The target is a DUF1540 domain-containing protein from Eubacteriales.

Target sequence: MCNMSSWNSGCGCGCGGTSFRPTTMTARVLEVQCCSLLVCDCDTCQQVQVNTDDACCYRVGDCLCIHYNGAMTNSLPPQISATCIHRR

Starting minibinder: SRVMRVIRMVKRLLRRMIREGIHYANYVMGFVERVEEMVRRGEYREAYELSERFQGRMEANLRQFFNEERRRMVHMLFREIERMYREHQ

The predicted pose of the binder on its target:
């Protein structure tokens, strides 16, 4: 479920309200999946799966700034859990 | 060159880790290959800026997947990229 008003002013995940902001990734959306996005990480040119409840709010080709805790799974592709996503 | 020797050492380490089933090493290899290409093209500032961004992103995963010796080798690469950049200022 998408809330268009939330995305233009920042997401509802409280990006400005959290006390922890360890890591961001700049990436382009390759696929929109159920509860996740497949993205291309701009820094490594590697695919990453981004778990997010807000996947339906994005489209293939969107450039995103993805906040997460820095942890990746040991998988192919690696997975991260987004704490907040901003469209760039 | 010195940075290229360190790149080769790190790639060798990462290939071994991949064979051990540490798939995160594939993701790190992507970074190293991007840096290698930039260095070969003389894009030293770009390599340094990428290295700085990537270093900040990988801290948690280095502690999880790399032992101390392996982490030292990756950190050696970050230092050599910075040294190369400053020498070509």
């Amino acid at each position: 479920m998408c809330n268009m008003s939330s995305w233009n002013s920042g997401c509802g995940c409280g990006c400005g309200g959290t006390s922890f902001r360890p890591t961001t990734m700049t990436a382009r959306v390759l696929e929109v999946q159920c509860c996740s996005l497949l993205v291309c990480d701009c820094d490594t040119c590697q695919q990453v799966q981004v778990n997010t409840d807000d996947a339906c709010c994005y489209r293939v080709g969107d450039c995103l700034c993805i906040h997460y805790n820095g942890a990746m799974t040991n998988s192919l592709p690696p997975q991260i859990s987004a704490t907040c996503i901003h469209r760039r | 060159s010195r940075v290229m020797r360190v790149i080769r050492m790190v790639k060798r380490l990462l290939r071994r880790m991949i064979r051990e089933g540490i798939h995160y090493a594939n993701y790190v290899m992507g970074f190293v290959e991007r840096v290698e290409e930039m260095v070969r093209r003389g894009e030293y500032r770009e390599a340094y800026e990428l290295s700085e961004r990537f270093q900040g992103r990988m801290e948690a995963n280095l502690r999880q997947f790399f032992n101390e010796e392996r982490r030292r080798m990756v950190h050696m690469l970050f230092r050599e990229i910075e040294r190369m950049y400053r020498e070509h200022q």

All structures and binding outcomes here are computed predictions, and none has been measured.

## Positions 34 and 61

The first candidate changes binder arginine 34 to tyrosine and asparagine 61 to phenylalanine. Both original side chains hydrogen-bond to the target's backbone, the arginine at Cys42 and Asp43, the asparagine at Gly70 and Met72. The pair is predicted to bind far worse, so the start remains the working design. No reliable complex emerges, perhaps because bulky rings cannot reproduce those bonds.

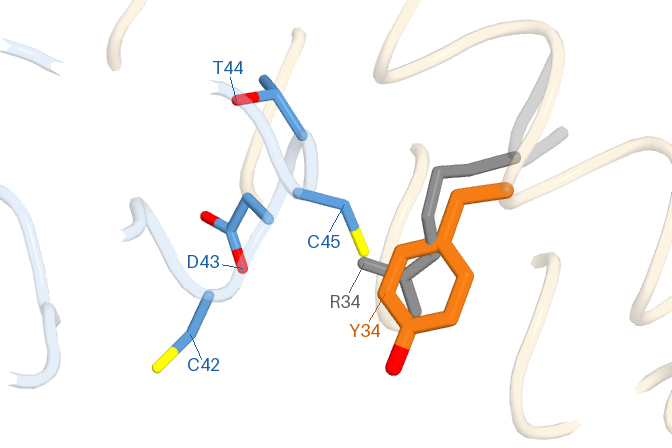
Arginine 34 to tyrosine, with the old side chain gray, the new one orange, and target Cys42, Asp43, Thr44 and Cys45 blue. These views use one predicted model apiece and draw its polar contacts as dashes; the discussion ignores those that don't recur across predictions.

## Position 60

Alanine 60 to glycine removes a methyl group in the binder's third helix, at a position that grazes target Gly70. This is predicted to strengthen binding and joins the working design. The glycine lightly brushes target Ser19 and Phe20. The helix may settle differently, but some contacts elsewhere disappear, and the gain has no clear explanation.

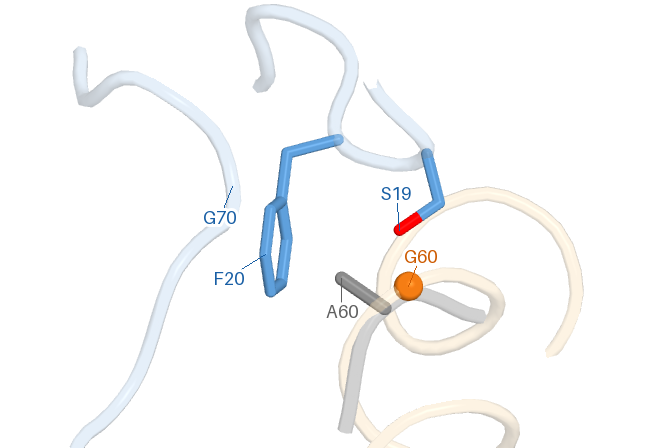
Alanine 60 to glycine, with target Ser19, Phe20 and Gly70.

## Positions 53 and 65

Next come arginine 53 to lysine and phenylalanine 65 to glutamine. The arginine forms a salt bridge with target Asp43, and the ring rests against target Thr73 and Asn74. The candidate is predicted to bind worse. Lysine keeps the bridge, while glutamine reaches only Asn74, so lost aromatic packing is a plausible cause, though neither substitution is tested alone.

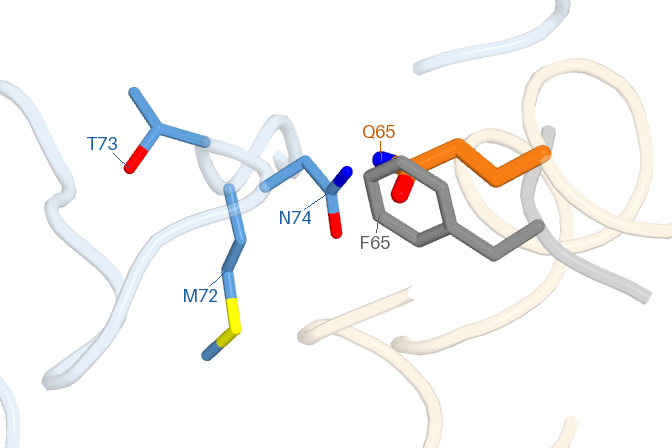
Phenylalanine 65 to glutamine, with target Met72, Thr73 and Asn74.

## Positions 23 and 64

Histidine 23 to asparagine is paired with glutamine 64 to glutamate. The histidine lies along target Asn74, Ser75 and Leu76, with a backbone hydrogen bond to Asn74; the glutamine skims target Phe20 and Met72. Together they are predicted to diminish binding. Asparagine keeps the histidine's contacts and adds a hydrogen bond, so the cost may lie in its smaller surface or the new charge at 64.

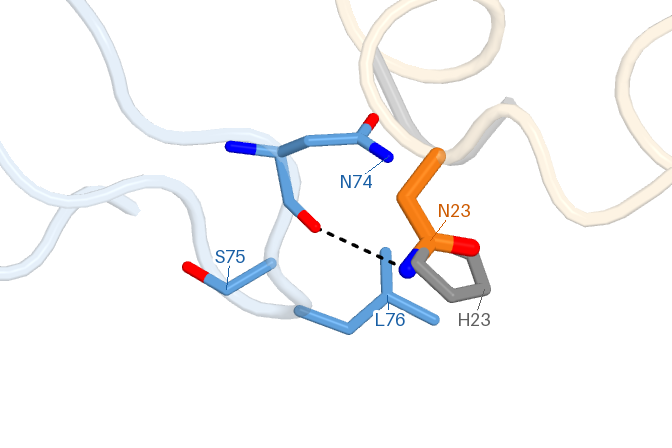
Histidine 23 to asparagine, with target Asn74, Ser75 and Leu76.

## Positions 31 and 63

Here phenylalanine 31 goes to isoleucine and arginine 63 to leucine. The ring only grazes target Thr44, while the arginine hydrogen-bonds to the backbone of target Ser19. The combination is predicted to weaken binding. Leucine loses that bond, and isoleucine, though still near Thr44, may support the binder's second helix less well.

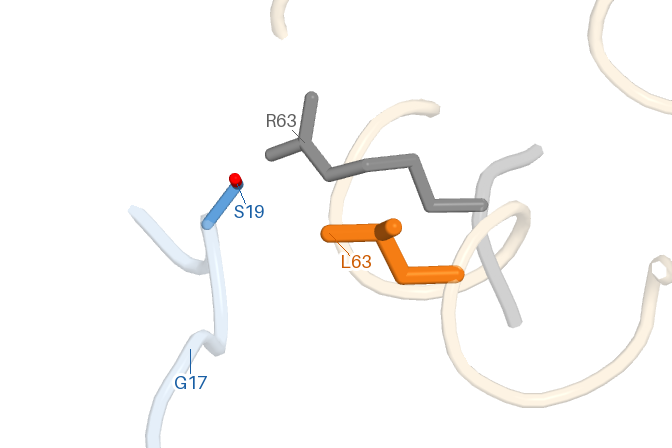
Arginine 63 to leucine, with target Gly17 and Ser19.

## Position 26

Asparagine 26 to glutamate alters a binder residue lying against target Leu76. This candidate is predicted to bind worse. The contact survives, but a carboxylate probably pays a price for shedding water beside a hydrophobic side chain.

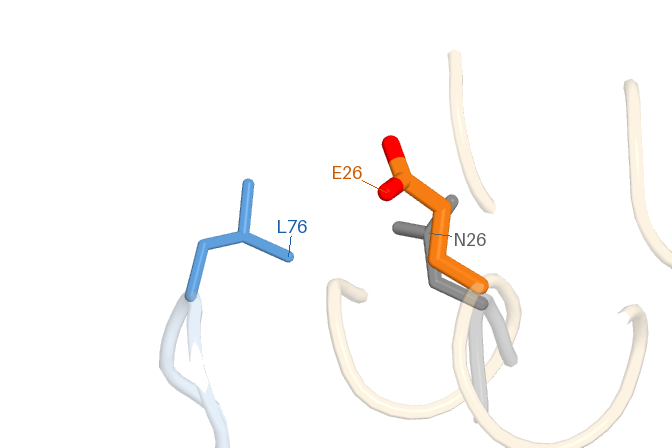
Asparagine 26 to glutamate, with target Leu76.

## Position 34

Arginine 34 to lysine replaces a side chain that hydrogen-bonds to the backbone of target Cys42 and leans on Thr44 and Cys45. Predicted binding is essentially unchanged, and the working design keeps arginine. Lysine retains the bond without the packing, suggesting that a long, positively charged donor is what counts here.

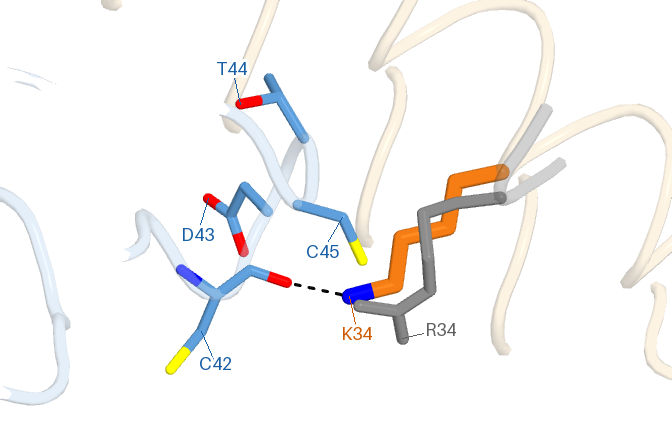
Arginine 34 to lysine, with target Cys42, Asp43, Thr44 and Cys45.

## Positions 27 and 34

Tyrosine 27 to phenylalanine accompanies arginine 34 to methionine. The tyrosine hydrogen-bonds to target Asp41 amid Thr44, Gln46, Val48 and Met72, and the arginine bonds to target Cys42. These substitutions are predicted to weaken binding greatly, leaving no trustworthy pose. Both remove side-chain hydrogen-bond donors, a likely cause, although their shares cannot be separated.

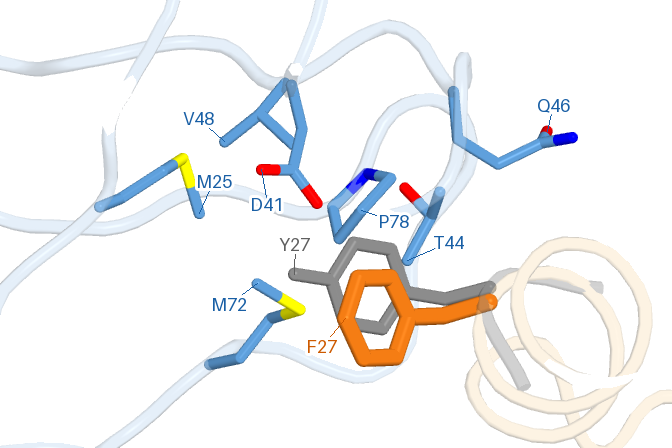
Tyrosine 27 to phenylalanine, overlaid on the earlier design's pose, with target residues including Asp41, Thr44, Gln46 and Met72.

## Positions 31 and 57

This candidate takes phenylalanine 31 to serine and arginine 57 to asparagine. The ring just reaches target Thr44; the arginine touches target Thr23 and forms salt bridges with Asp41 and Asp43. It is predicted to bind much worse, and its placement is uncertain. Short, neutral asparagine cannot form those bridges, and serine may leave a gap within the binder.

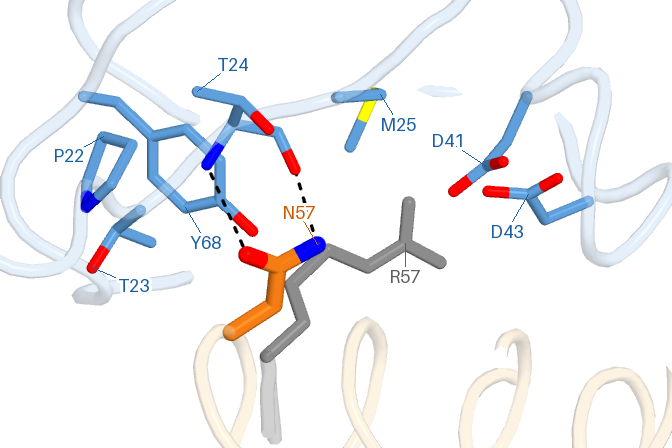
Arginine 57 to asparagine, with target residues including Thr23, Asp41 and Asp43.

## Positions 60 and 64

Glycine 60 to alanine comes with glutamine 64 to glutamate. The glycine brushes target Ser19 and Phe20, the glutamine Phe20 and Met72. The pair is predicted to diminish binding. Alanine again grazes target Gly70, and glutamate makes no lasting contact. The earlier preference for glycine could explain this without any penalty from glutamate.

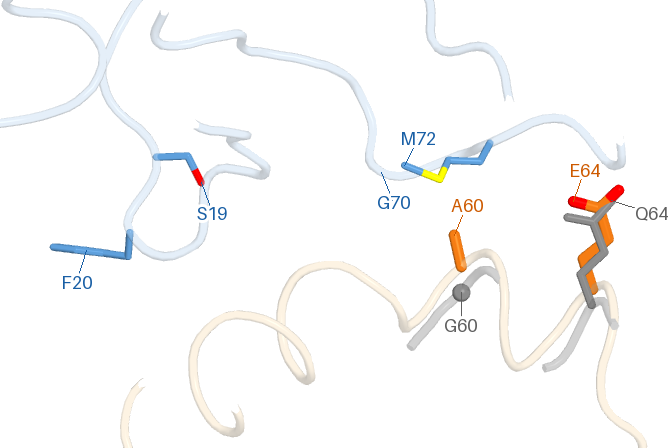
Glycine 60 to alanine and glutamine 64 to glutamate, with target Ser19, Phe20, Gly70 and Met72.

## Positions 33 and 67

Glutamate 33 to asparagine and asparagine 67 to threonine change binder residues that have no persistent contact with the target. They are predicted to boost binding, and both enter the working design. Neither new residue engages the target, so contacts do not explain the gain. Removing a negative charge might ease the approach to target Asp41 and Asp43.

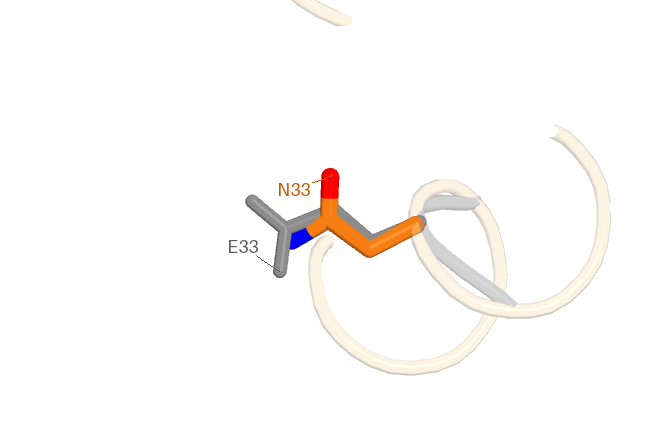
Glutamate 33 to asparagine, with no target residue close enough to be drawn.

## Positions 23 and 54

Histidine 23 to tryptophan is combined with phenylalanine 54 to methionine. The histidine covers target Asn74, Ser75 and Leu76, and the phenylalanine meets target Thr44. Predicted to bind better, this candidate becomes the working design. Both replacements keep those partners, while new hydrogen bonds join binder Asn26 to target Gln46 and binder Arg57 to the backbone of target Thr24. The broad indole may cover the loop more fully, or flexible methionine may let the helices settle.

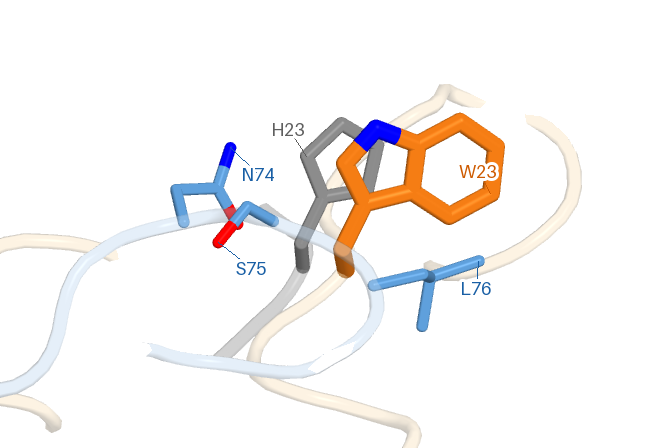
Histidine 23 to tryptophan, with target Asn74, Ser75 and Leu76.

## Position 31

Phenylalanine 31 to glutamine replaces the ring that skims target Thr44. This single substitution is predicted to diminish binding sharply, and no dependable complex results. So slight a contact hardly accounts for that; more likely the ring braces the binder's own helices, which would also fit the losses in the candidates carrying isoleucine or serine here.

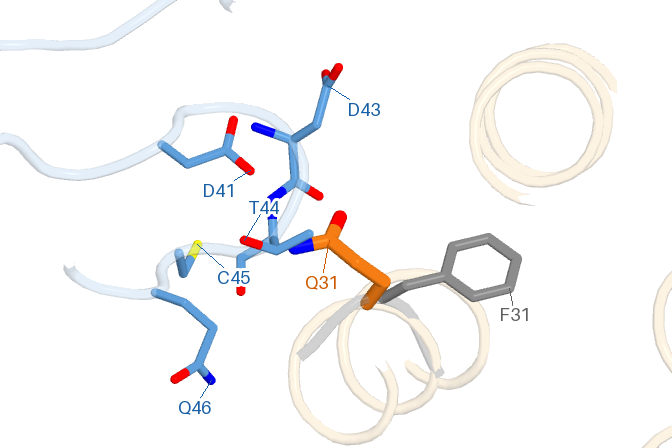
Phenylalanine 31 to glutamine, overlaid on the earlier design's pose, with target residues including Asp43, Thr44 and Cys45.

## Positions 57 and 64

Arginine 57 goes to glutamate and glutamine 64 to leucine. The arginine bridges target Asp41 and Asp43 and bonds to the Thr24 backbone, whereas the glutamine just brushes target Phe20. The result is predicted to bind far worse. Leucine keeps the marginal contact, but glutamate loses the bridges and sits near Asp43, making charge mismatch the likelier cause.

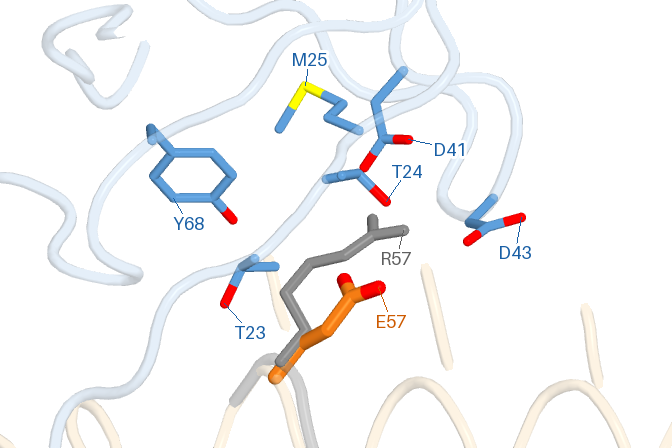
Arginine 57 to glutamate, with target residues including Thr23, Thr24, Asp41 and Asp43.

## Position 30

Glycine 30 to valine adds a side chain where the binder's second helix passes close to target Thr44 and Gln46. It is predicted to weaken binding severely. Valine presses against both, but binder Asn26 and Arg34 lose their hydrogen bonds to target Gln46 and Cys42, respectively. The branched group probably acts as a wedge.

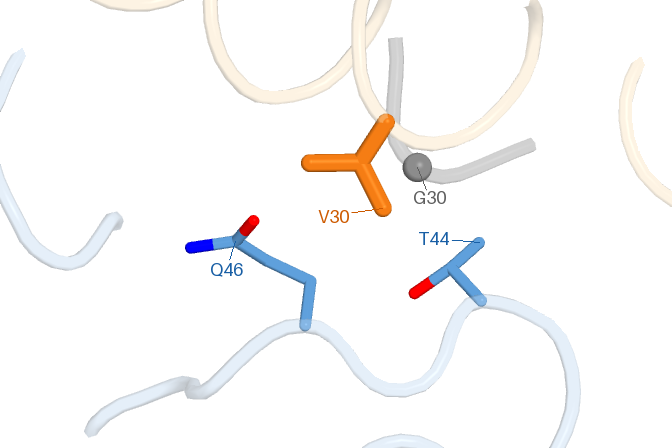
Glycine 30 to valine, with target Thr44 and Gln46.

## Positions 50 and 57

Leucine 50 to tyrosine comes with arginine 57 to serine. The leucine rests on target Asp43, and the arginine pairs with Asp41 and Asp43. This candidate is predicted to bind much worse. Tyrosine adds a hydrogen bond to the Asp43 backbone, while serine touches only target Thr23. The lost salt bridges probably dominate, as with the other replacements of binder Arg57.

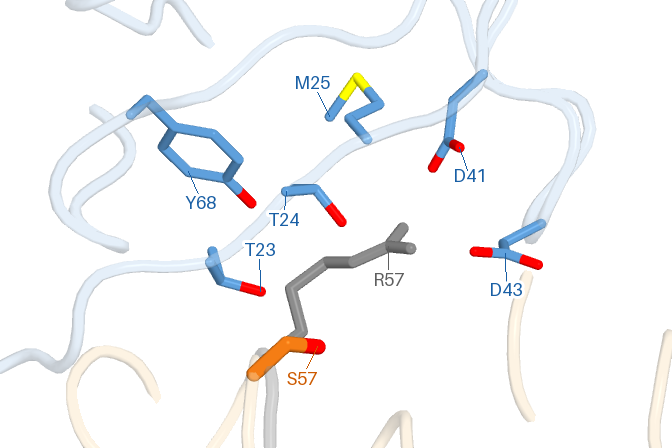
Arginine 57 to serine, with target residues including Thr23, Asp41 and Asp43.

## Position 22

Isoleucine 22 to glutamate alters a binder loop residue in glancing contact with target Asn74. The substitution is predicted to diminish binding greatly. Glutamate makes the same light contact, so the interface offers no explanation. Isoleucine may anchor the loop that leads into binder Trp23 and Tyr24.

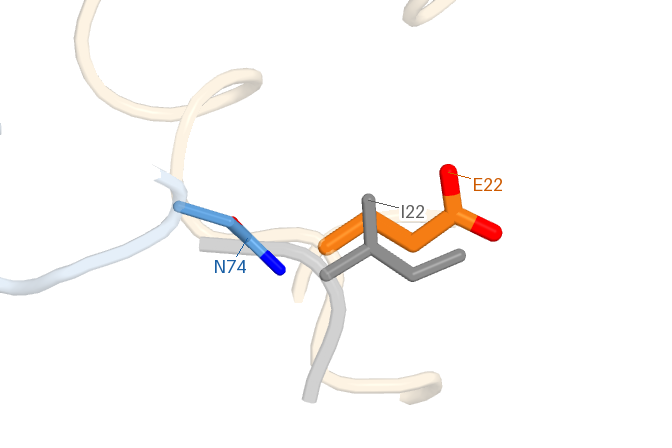
Isoleucine 22 to glutamate, with target Asn74.

## What the predictions favor

The best design of the series is predicted to bind far better than the start. It carries histidine 23 to tryptophan, glutamate 33 to asparagine, phenylalanine 54 to methionine, alanine 60 to glycine and asparagine 67 to threonine.

Final sequence: SRVMRVIRMVKRLLRRMIREGIWYANYVMGFVNRVEEMVRRGEYREAYELSERMQGRMEGNLRQFFTEERRRMVHMLFREIERMYREHQ

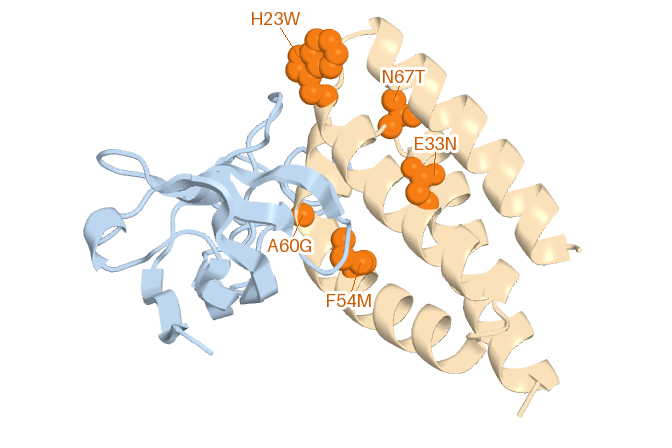
The final complex, with the target pale blue, the binder pale orange, and side chains that differ from the start as orange spheres.

Around target Asp41 to Cys45, the predictions favor positive charge and hydrogen-bond donors. Binder Arg57 bridges both aspartates, Arg53 pairs with Asp43, and Tyr27 bonds to Asp41, while arginine or lysine at 34 reaches the target's backbone. Binder Leu50 and Met54 supply nonpolar packing alongside.

Along the target loop from Met72 to Leu76, the favored binder offers aromatic surfaces through Trp23, Tyr24 and Phe65, with neutral hydrogen-bonding asparagines at 26 and 61. Many of these preferences rest on paired substitutions or on contacts alone.

Single substitutions favor glycine at binder positions 30 and 60, and the hydrophobic Ile22 and Phe31, even though all hardly touch the target. The predictions argue against bulk at 30, polar replacements at 22 and 31, glutamate at 26, and short or acidic side chains at 57.